Engineer: The target is the bacterial ribosomal silencing factor RsfS: MMELDRIVELIIEKKGFDIVIIELKGITSIADYFILASGWTTEHLIAIAENIEKEFEPFREDGRGSKWLSLDYVDIIVHLFTKEAREFYDLEGFWIKAPQKKILLEV

The starting minibinder is: MKSKSEEEFLEIFSKLLEKIIILVEKLVNSPDKKEILKEFEELEEKIERLANSTENELFKEGFDFLIAYSESNIKKVKIKKKQ

Predicted starting complex, target first:
């Protein structure tokens, strides 16, 4: 899925980190993929979101200015968290039975 | 680690999220959507009351996410193509 890879690139471009892809296709109908990423501040989450929005207009955006910002691209949902919110909500744990892939930066 | 109130919130949050997912599956698979949409409305009203009853920023943001997520999924069922 080309959008998936490009969205990850846009997150990395604005220094988002701890990027995880959760594959939901075949498990539930709510989405095909979640992309989870972290930022340092709520303003950092906005900067990441705006970089993605330059290329992909979301079906819905929620949580602008909060510790949890989401961009809904229908088949792909991007979840941007501050570190505190990422650890607190633990969506990775909620979806523990789904395949999950951590994106490693190539050096 | 997490306080007692944080543990209580996360238990409620997880149960509400599971209910939304179940209702989405019902909405996708059911020919009679009216009763399921009423269930969504009732669930969203409950979540909204929970969001309004807390001063904890993380709890409020979590409940706000659940409402937005629920509404987003309802709209998506209207536009998803059948295969």
């Amino acid at each position: 899925m080309m959008e998936l890879d490009r969205i990850v690139e846009l997150i990395i471009e604005k220094k988002g980190f701890d990027i995880v892809i959760i594959e939901l296709k075949g498990i539930t109908s709510i989405a095909d993929y979640f992309i989870l990423a972290s930022g340092w501040t709520t303003e950092h989450l906005i900067a990441i979101a705006e970089n993605i929005e330059k290329e992909f207009e979301p079906f819905r955006e929620d949580g602008r200015g909060s510790k949890w910002l989401s961009l809904d691209y229908v088949d792909i949902i991007v979840h941007l968290f501050t570190k505190e919110a990422r650890e607190f909500y633990d969506l990775e744990g909620f979806w523990i039975k789904a395949p999950q892939k951590k994106i490693l930066l190539e050096v | 680690m997490k306080s007692k109130s944080e543990e209580e919130f996360l238990e409620i949050f997880s149960k509400l999220l599971e209910k939304i997912i179940i209702l989405v599956e019902k909405l996708v698979n059911s020919p009679d959507k009216k009763e399921i949409l009423k269930e969504f409305e009732e669930l969203e009203e409950k979540i909204e009351r929970l969001a309004n009853s807390t001063e904890n920023e993380l709890f409020k943001e979590g409940f706000d996410f659940l409402i937005a997520y629920s509404e987003s999924n309802i709209k998506k069922v209207k536009i998803k193509k059948k295969q």

Analyst: All structures and binding effects here are computed predictions, not experimental measurements.

Engineer: How do the binder mutations I21A and K76R affect the favourability of binding?

Analyst: It is predicted to go down. Alanine gives up I21's packing on the target's F94 and W95 and only grazes I30. R76 keeps the salt bridge to target D72, so the lost hydrophobic contact is the likelier cause. The starting design remains the reference.

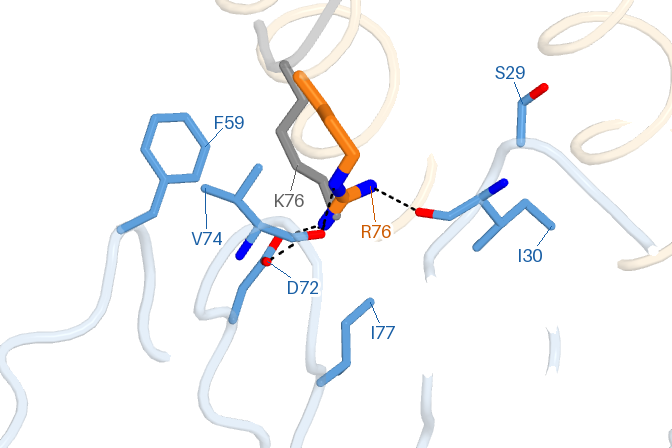
K76R near target I30, D72 and V74, with the old side chain gray, the new orange and target residues blue. Each close-up shows one of several predicted models, with close polar atoms joined by dashes; the text counts only contacts that most of the models share.

Engineer: Which direction does binding move with E57D and N73M?

Analyst: It stays about flat in the predictions. Position 57 loses only a faint contact with target K67. Methionine packs against target I30, which asparagine merely brushes, but neither mutation is kept.

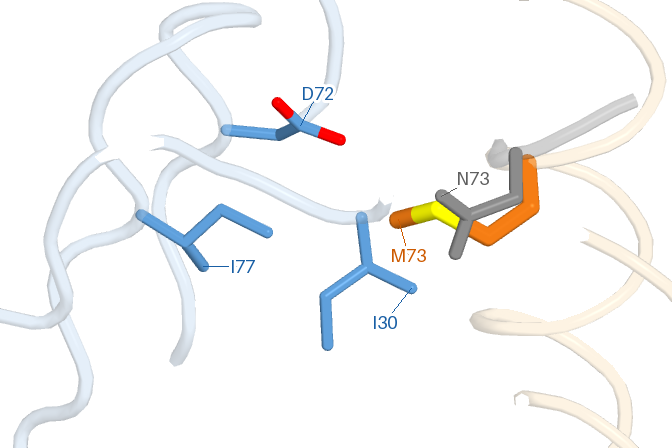
N73M beside target I30, D72 and I77.

Engineer: Would F65D with Y69W be a step backward?

Analyst: Yes, modelled binding worsens. D65 keeps F65's contact with target W68 but loses H79, while W69 leaves target I30 for W68 and H79. Putting a charge against an aromatic surface may be costly.

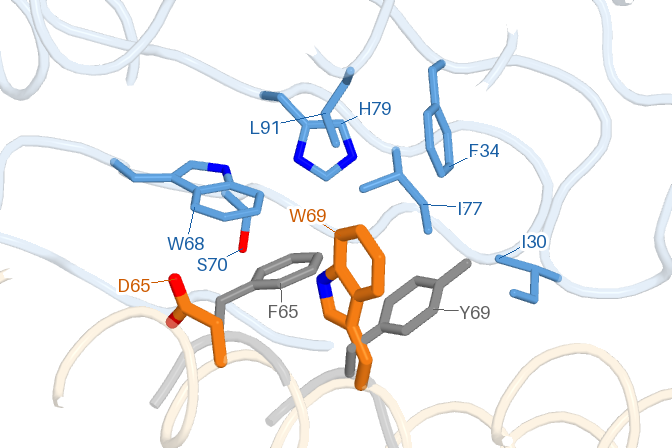
Y69W and F65D among target I30, F34, W68 and H79.

Engineer: Does the E18N, E25D, I79K variant bind more or less avidly than the reference?

Analyst: About equally, by prediction. N18 still rests on target F94, and the shorter D25 still hydrogen-bonds to target S29, though no longer to T28. K79 largely slips off target F59, apparently at little cost.

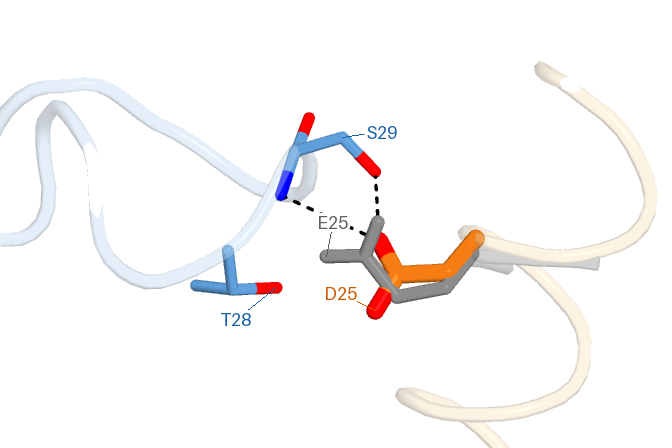
E25D beside target T28 and S29.

Engineer: True or false: E25R, I79V and K80D together make binding less tight.

Analyst: True, it is predicted to be far less tight. Arginine loses E25's hydrogen bonds to target T28 and S29, V79 leaves target F59, and D80 has no steady partner. Since weakening position 79's contact was tolerated before, I suspect the lost hydrogen bonds.

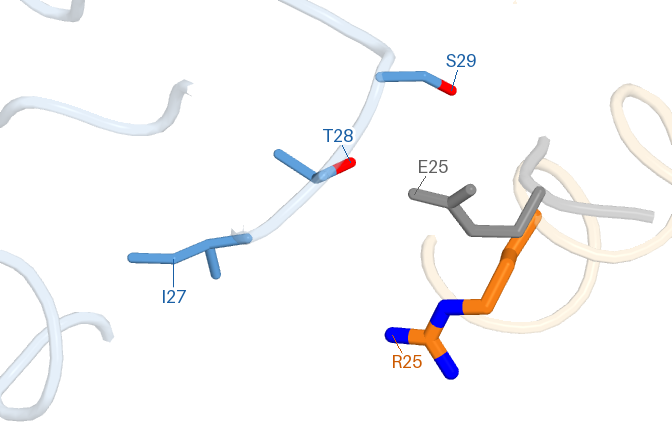
E25R near target I27, T28 and S29.

Engineer: Does binding get worse or better with E18A and E25D?

Analyst: Worse, the predictions say. A18 hardly reaches target F94, and D25 now only skims target S29. The same aspartate held its hydrogen bonds alongside N18, so it may be a less dependable partner than glutamate.

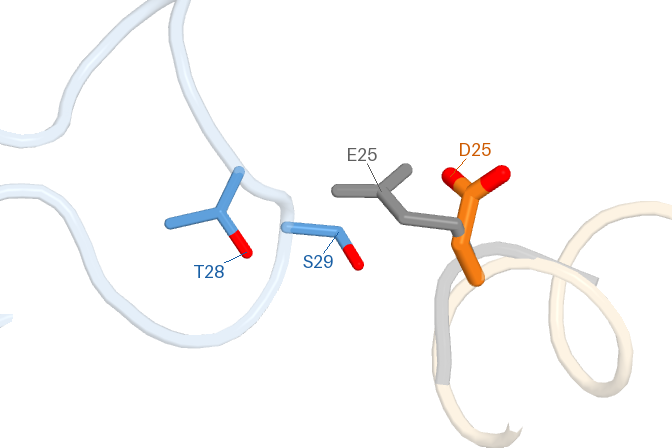
E25D with target T28 and S29.

Engineer: What do F9Y, E18V and E57Y do to the favourability of binding?

Analyst: The computed favourability drops. Y9 retains packing on target F88 and Y89 and adds a hydrogen bond to Y89, V18 still meets target F94, and Y57 finds no partner. Binder S14 loses F94, but the contacts don't clearly explain the decline.

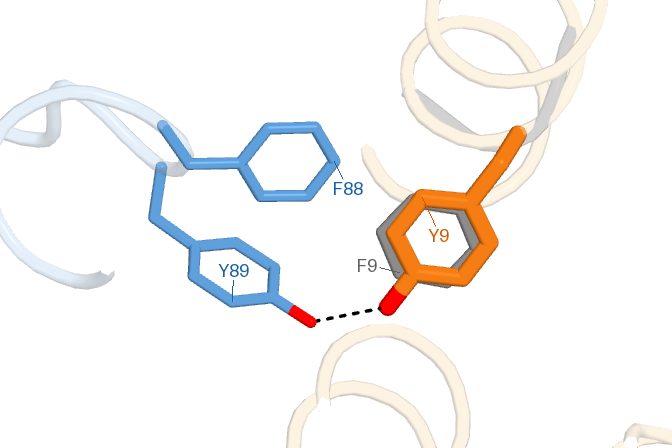
F9Y beside target F88 and Y89.

Engineer: Which way does binding move with Y69F and N73L?

Analyst: Upward in the predictions, making this the new reference. F69 sheds the hydroxyl and stays on target I30, though it leaves F34. L73 packs on I30 where asparagine scarcely did. A less polar surface plausibly suits this patch, but M73 brought no clear gain, and neither mutation is tested alone.

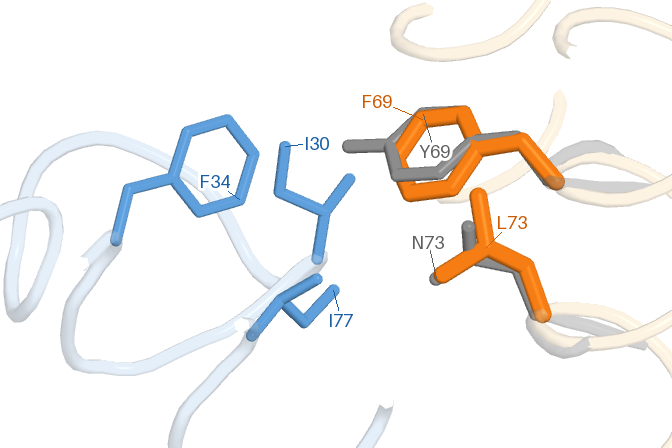
Y69F and N73L near target I30, F34 and I77.

Engineer: Would E18P with L58Q set the binder back?

Analyst: Yes, predicted binding worsens sharply. Glutamine keeps the backbone hydrogen bond to target Y89 and packing on F88, but loses leucine's packing on A85 and Y89. P18 still touches target F94, yet proline may distort the binder's first helix.

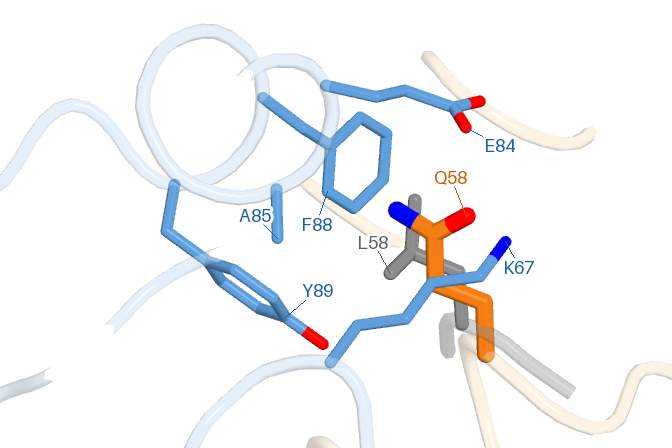
L58Q among target A85, F88 and Y89.

Engineer: Is the E6V, L17F variant a more or less avid binder?

Analyst: It is expected to be about as avid. V6 takes over the packing on target F88, and F17 that on target F94, so both sites seem to accept other side chains.

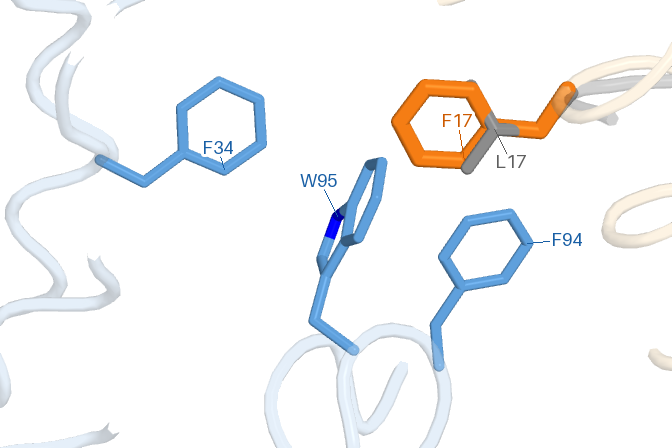
L17F near target F34, F94 and W95.

Engineer: True or false: the L10F, K76I variant binds less tightly than the reference.

Analyst: True, according to the predictions. Isoleucine still packs on target F59 and V74, but cannot form lysine's salt bridge to D72 or hydrogen bond to the V74 backbone, a plausible cause. F10 also loses target F88, keeping Y89.

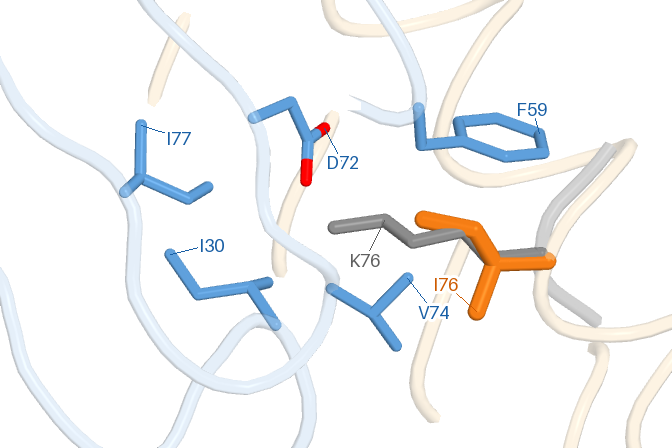
K76I beside target F59, D72 and V74.

Engineer: Do K2Y, K75E and I79F make binding worse or better?

Analyst: Better, by prediction, and all are carried into the new reference. Y2 still packs on target F88 and adds hydrogen bonds to the E87 and F88 backbone. K75E turns a like-charge encounter with target R60 into a salt bridge. F79 loses steady contact with target F59, so the other mutations seem likelier contributors.

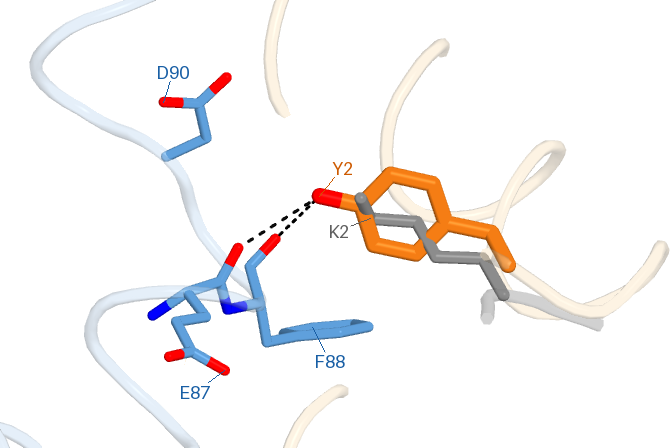
K2Y beside target E87 and F88.

Engineer: How does favourability respond to E6Q, L10V and F65H?

Analyst: It is essentially unaffected in the predictions. Q6 stays on target F88 while V10 nearly lets go. H65 gives up target H79 but keeps W68 and hydrogen-bonds to its backbone and to S70, perhaps compensating.

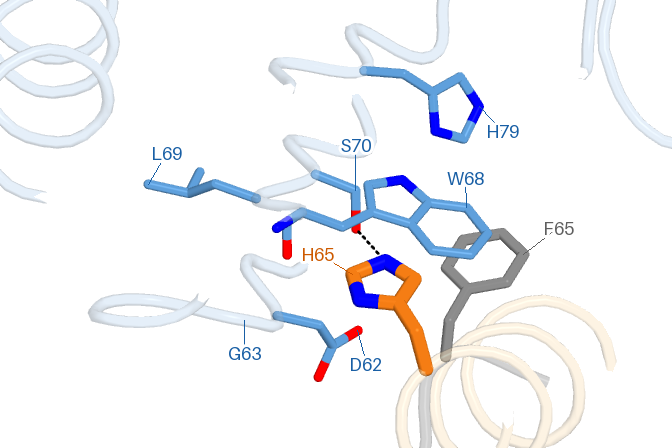
F65H among target D62, W68, S70 and H79.

Engineer: Where does binding go with F9Q, A68P and K76D?

Analyst: Steeply downward, as modelled. Q9 abandons target F88 and Y89, and D76 sets a negative charge beside target D72 in place of the salt bridge. P68 still meets target D62 but may bend the binder's third helix. Any of these could contribute.

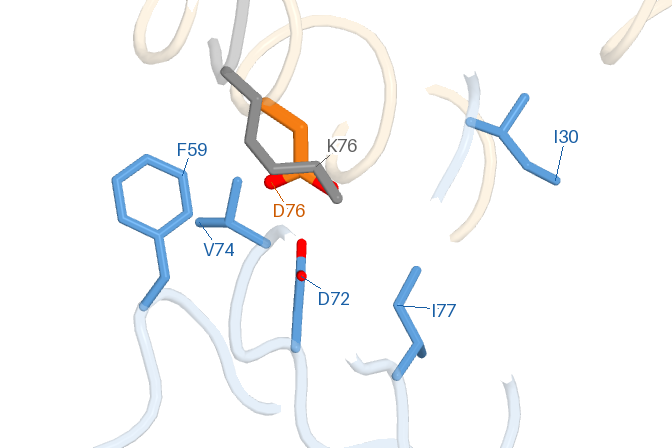
K76D near target F59, D72 and V74.

Engineer: Would L10G with F65M be a step backward?

Analyst: No, the prediction is more like standing still. Glycine loses target F88, suggesting that L10's contact is dispensable. M65 trades target H79 for D62 and keeps W68, so an aromatic ring seems optional here.

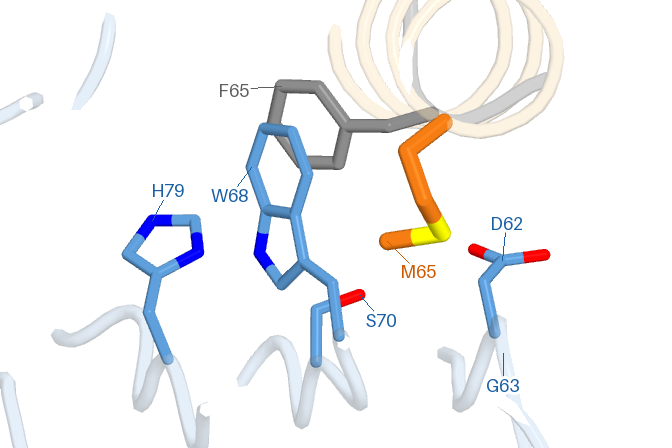
F65M beside target D62, W68 and H79.

Engineer: Does the S30A, E71N variant bind more or less avidly?

Analyst: More avidly, by prediction, so it becomes the reference. Binder loop position 30 has no steady target contact either way, and position 71 only grazes target R60 before and after. Elsewhere, binder F65 gains target F81 and binder F13 shifts from target W68 to Y89, but the mutated residues' contacts don't explain the gain.

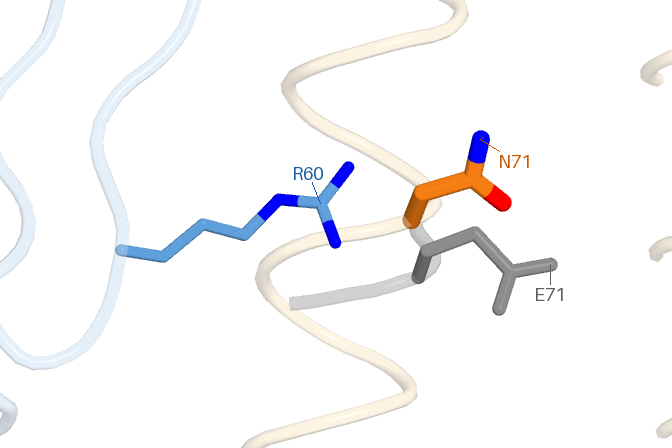
E71N near target R60.

Engineer: True or false: E6Q, V24Y and E61R loosen binding.

Analyst: False; predicted binding is roughly equal. Q6 keeps target F88, and Y24 adds target S29 to its contact with I30. R61 gives up target K67 but forms a salt bridge with D62 and a hydrogen bond to S66, possibly an even exchange.

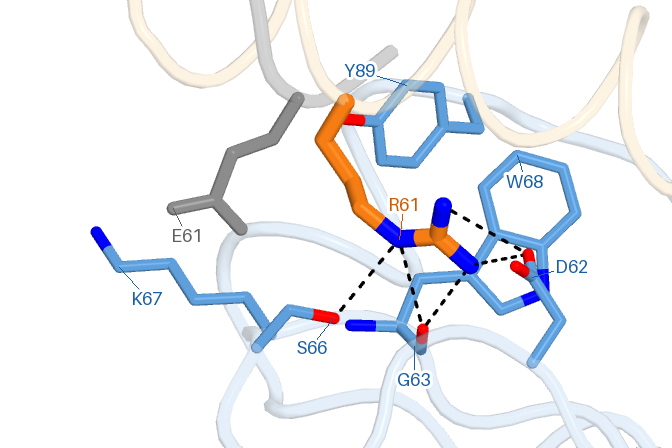
E61R among target D62, S66, K67 and W68.

Engineer: Is binding worse or better with E61V and G62L?

Analyst: Far worse in the predictions, which cannot place the binder with confidence. In the reference, E61 hydrogen-bonds to the target's K67 backbone, and the backbone of G62 to target Y89. Leucine may not fit where glycine comes so close, though valine's lack of a polar group could also matter.

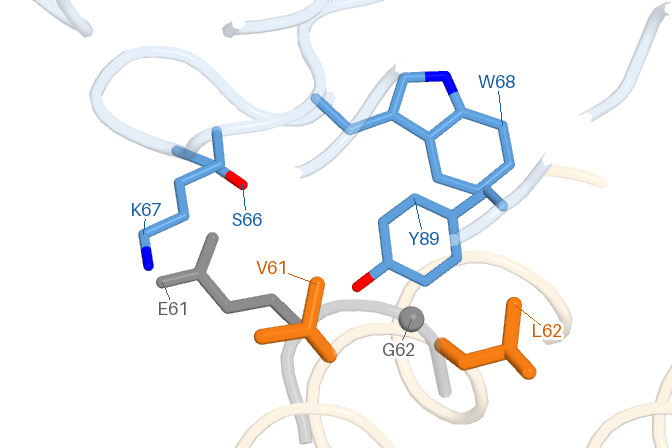
E61V and G62L near target S66, K67, W68 and Y89.

Engineer: How do S14K and E25D affect the favourability of binding?

Analyst: The computed favourability barely changes. K14 packs on target F94, which serine only brushes, and D25 here keeps hydrogen bonds to both target T28 and S29. The reference stands.

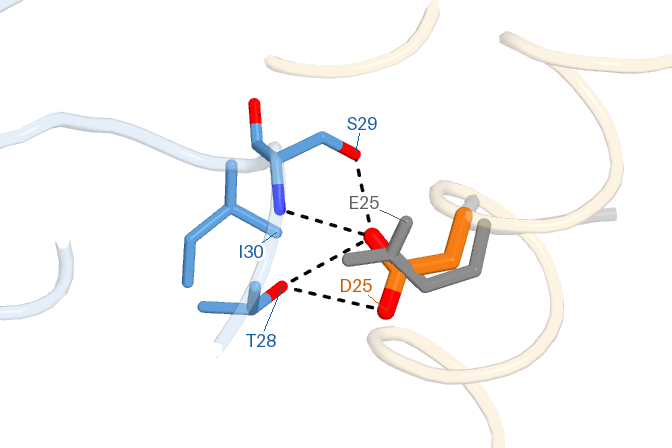
E25D beside target T28, S29 and I30.

Engineer: Which design is best overall?

Analyst: The one carrying K2Y, S30A, Y69F, E71N, N73L, K75E and I79F. It has a confidently modelled interface and is predicted to bind far better than the start: MYSKSEEEFLEIFSKLLEKIIILVEKLVNAPDKKEILKEFEELEEKIERLANSTENELFKEGFDFLIAFSNSLIEKVKFKKKQ

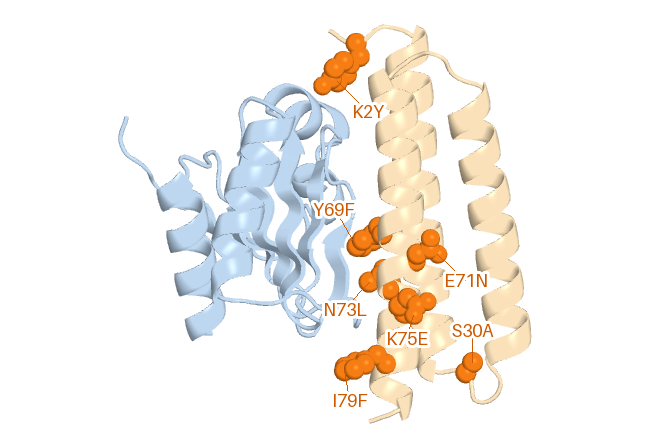
The final complex, with the target pale blue, the binder pale orange and side chains that differ from the start as orange spheres.

Engineer: What does this target want from a binder?

Analyst: The predictions favor hydrophobic cover from the binder's first and third helices: F9 and L58 on target F88 and Y89, L17 and I21 on target F94, F69 on target F34, and L73 on target I30. Against target W68, position 65 accepts phenylalanine, histidine or methionine.

They also favor K76 paired with target D72, and an acidic residue at 25, most reliably glutamate, hydrogen-bonding to target T28 and S29. Position 61 suits a long polar side chain, and 62 is safest as glycine. Y2 and E75 come from an improved variant, though their new polar contacts are absent from the final model. Positions 6 and 10 look forgiving.

With the caveat that the mutations come in groups, the predictions argue against alanine at 21, arginine at 25, glutamine at 9 or 58, aspartate at 65, losing the positive charge at 76, and proline within the contacting helices.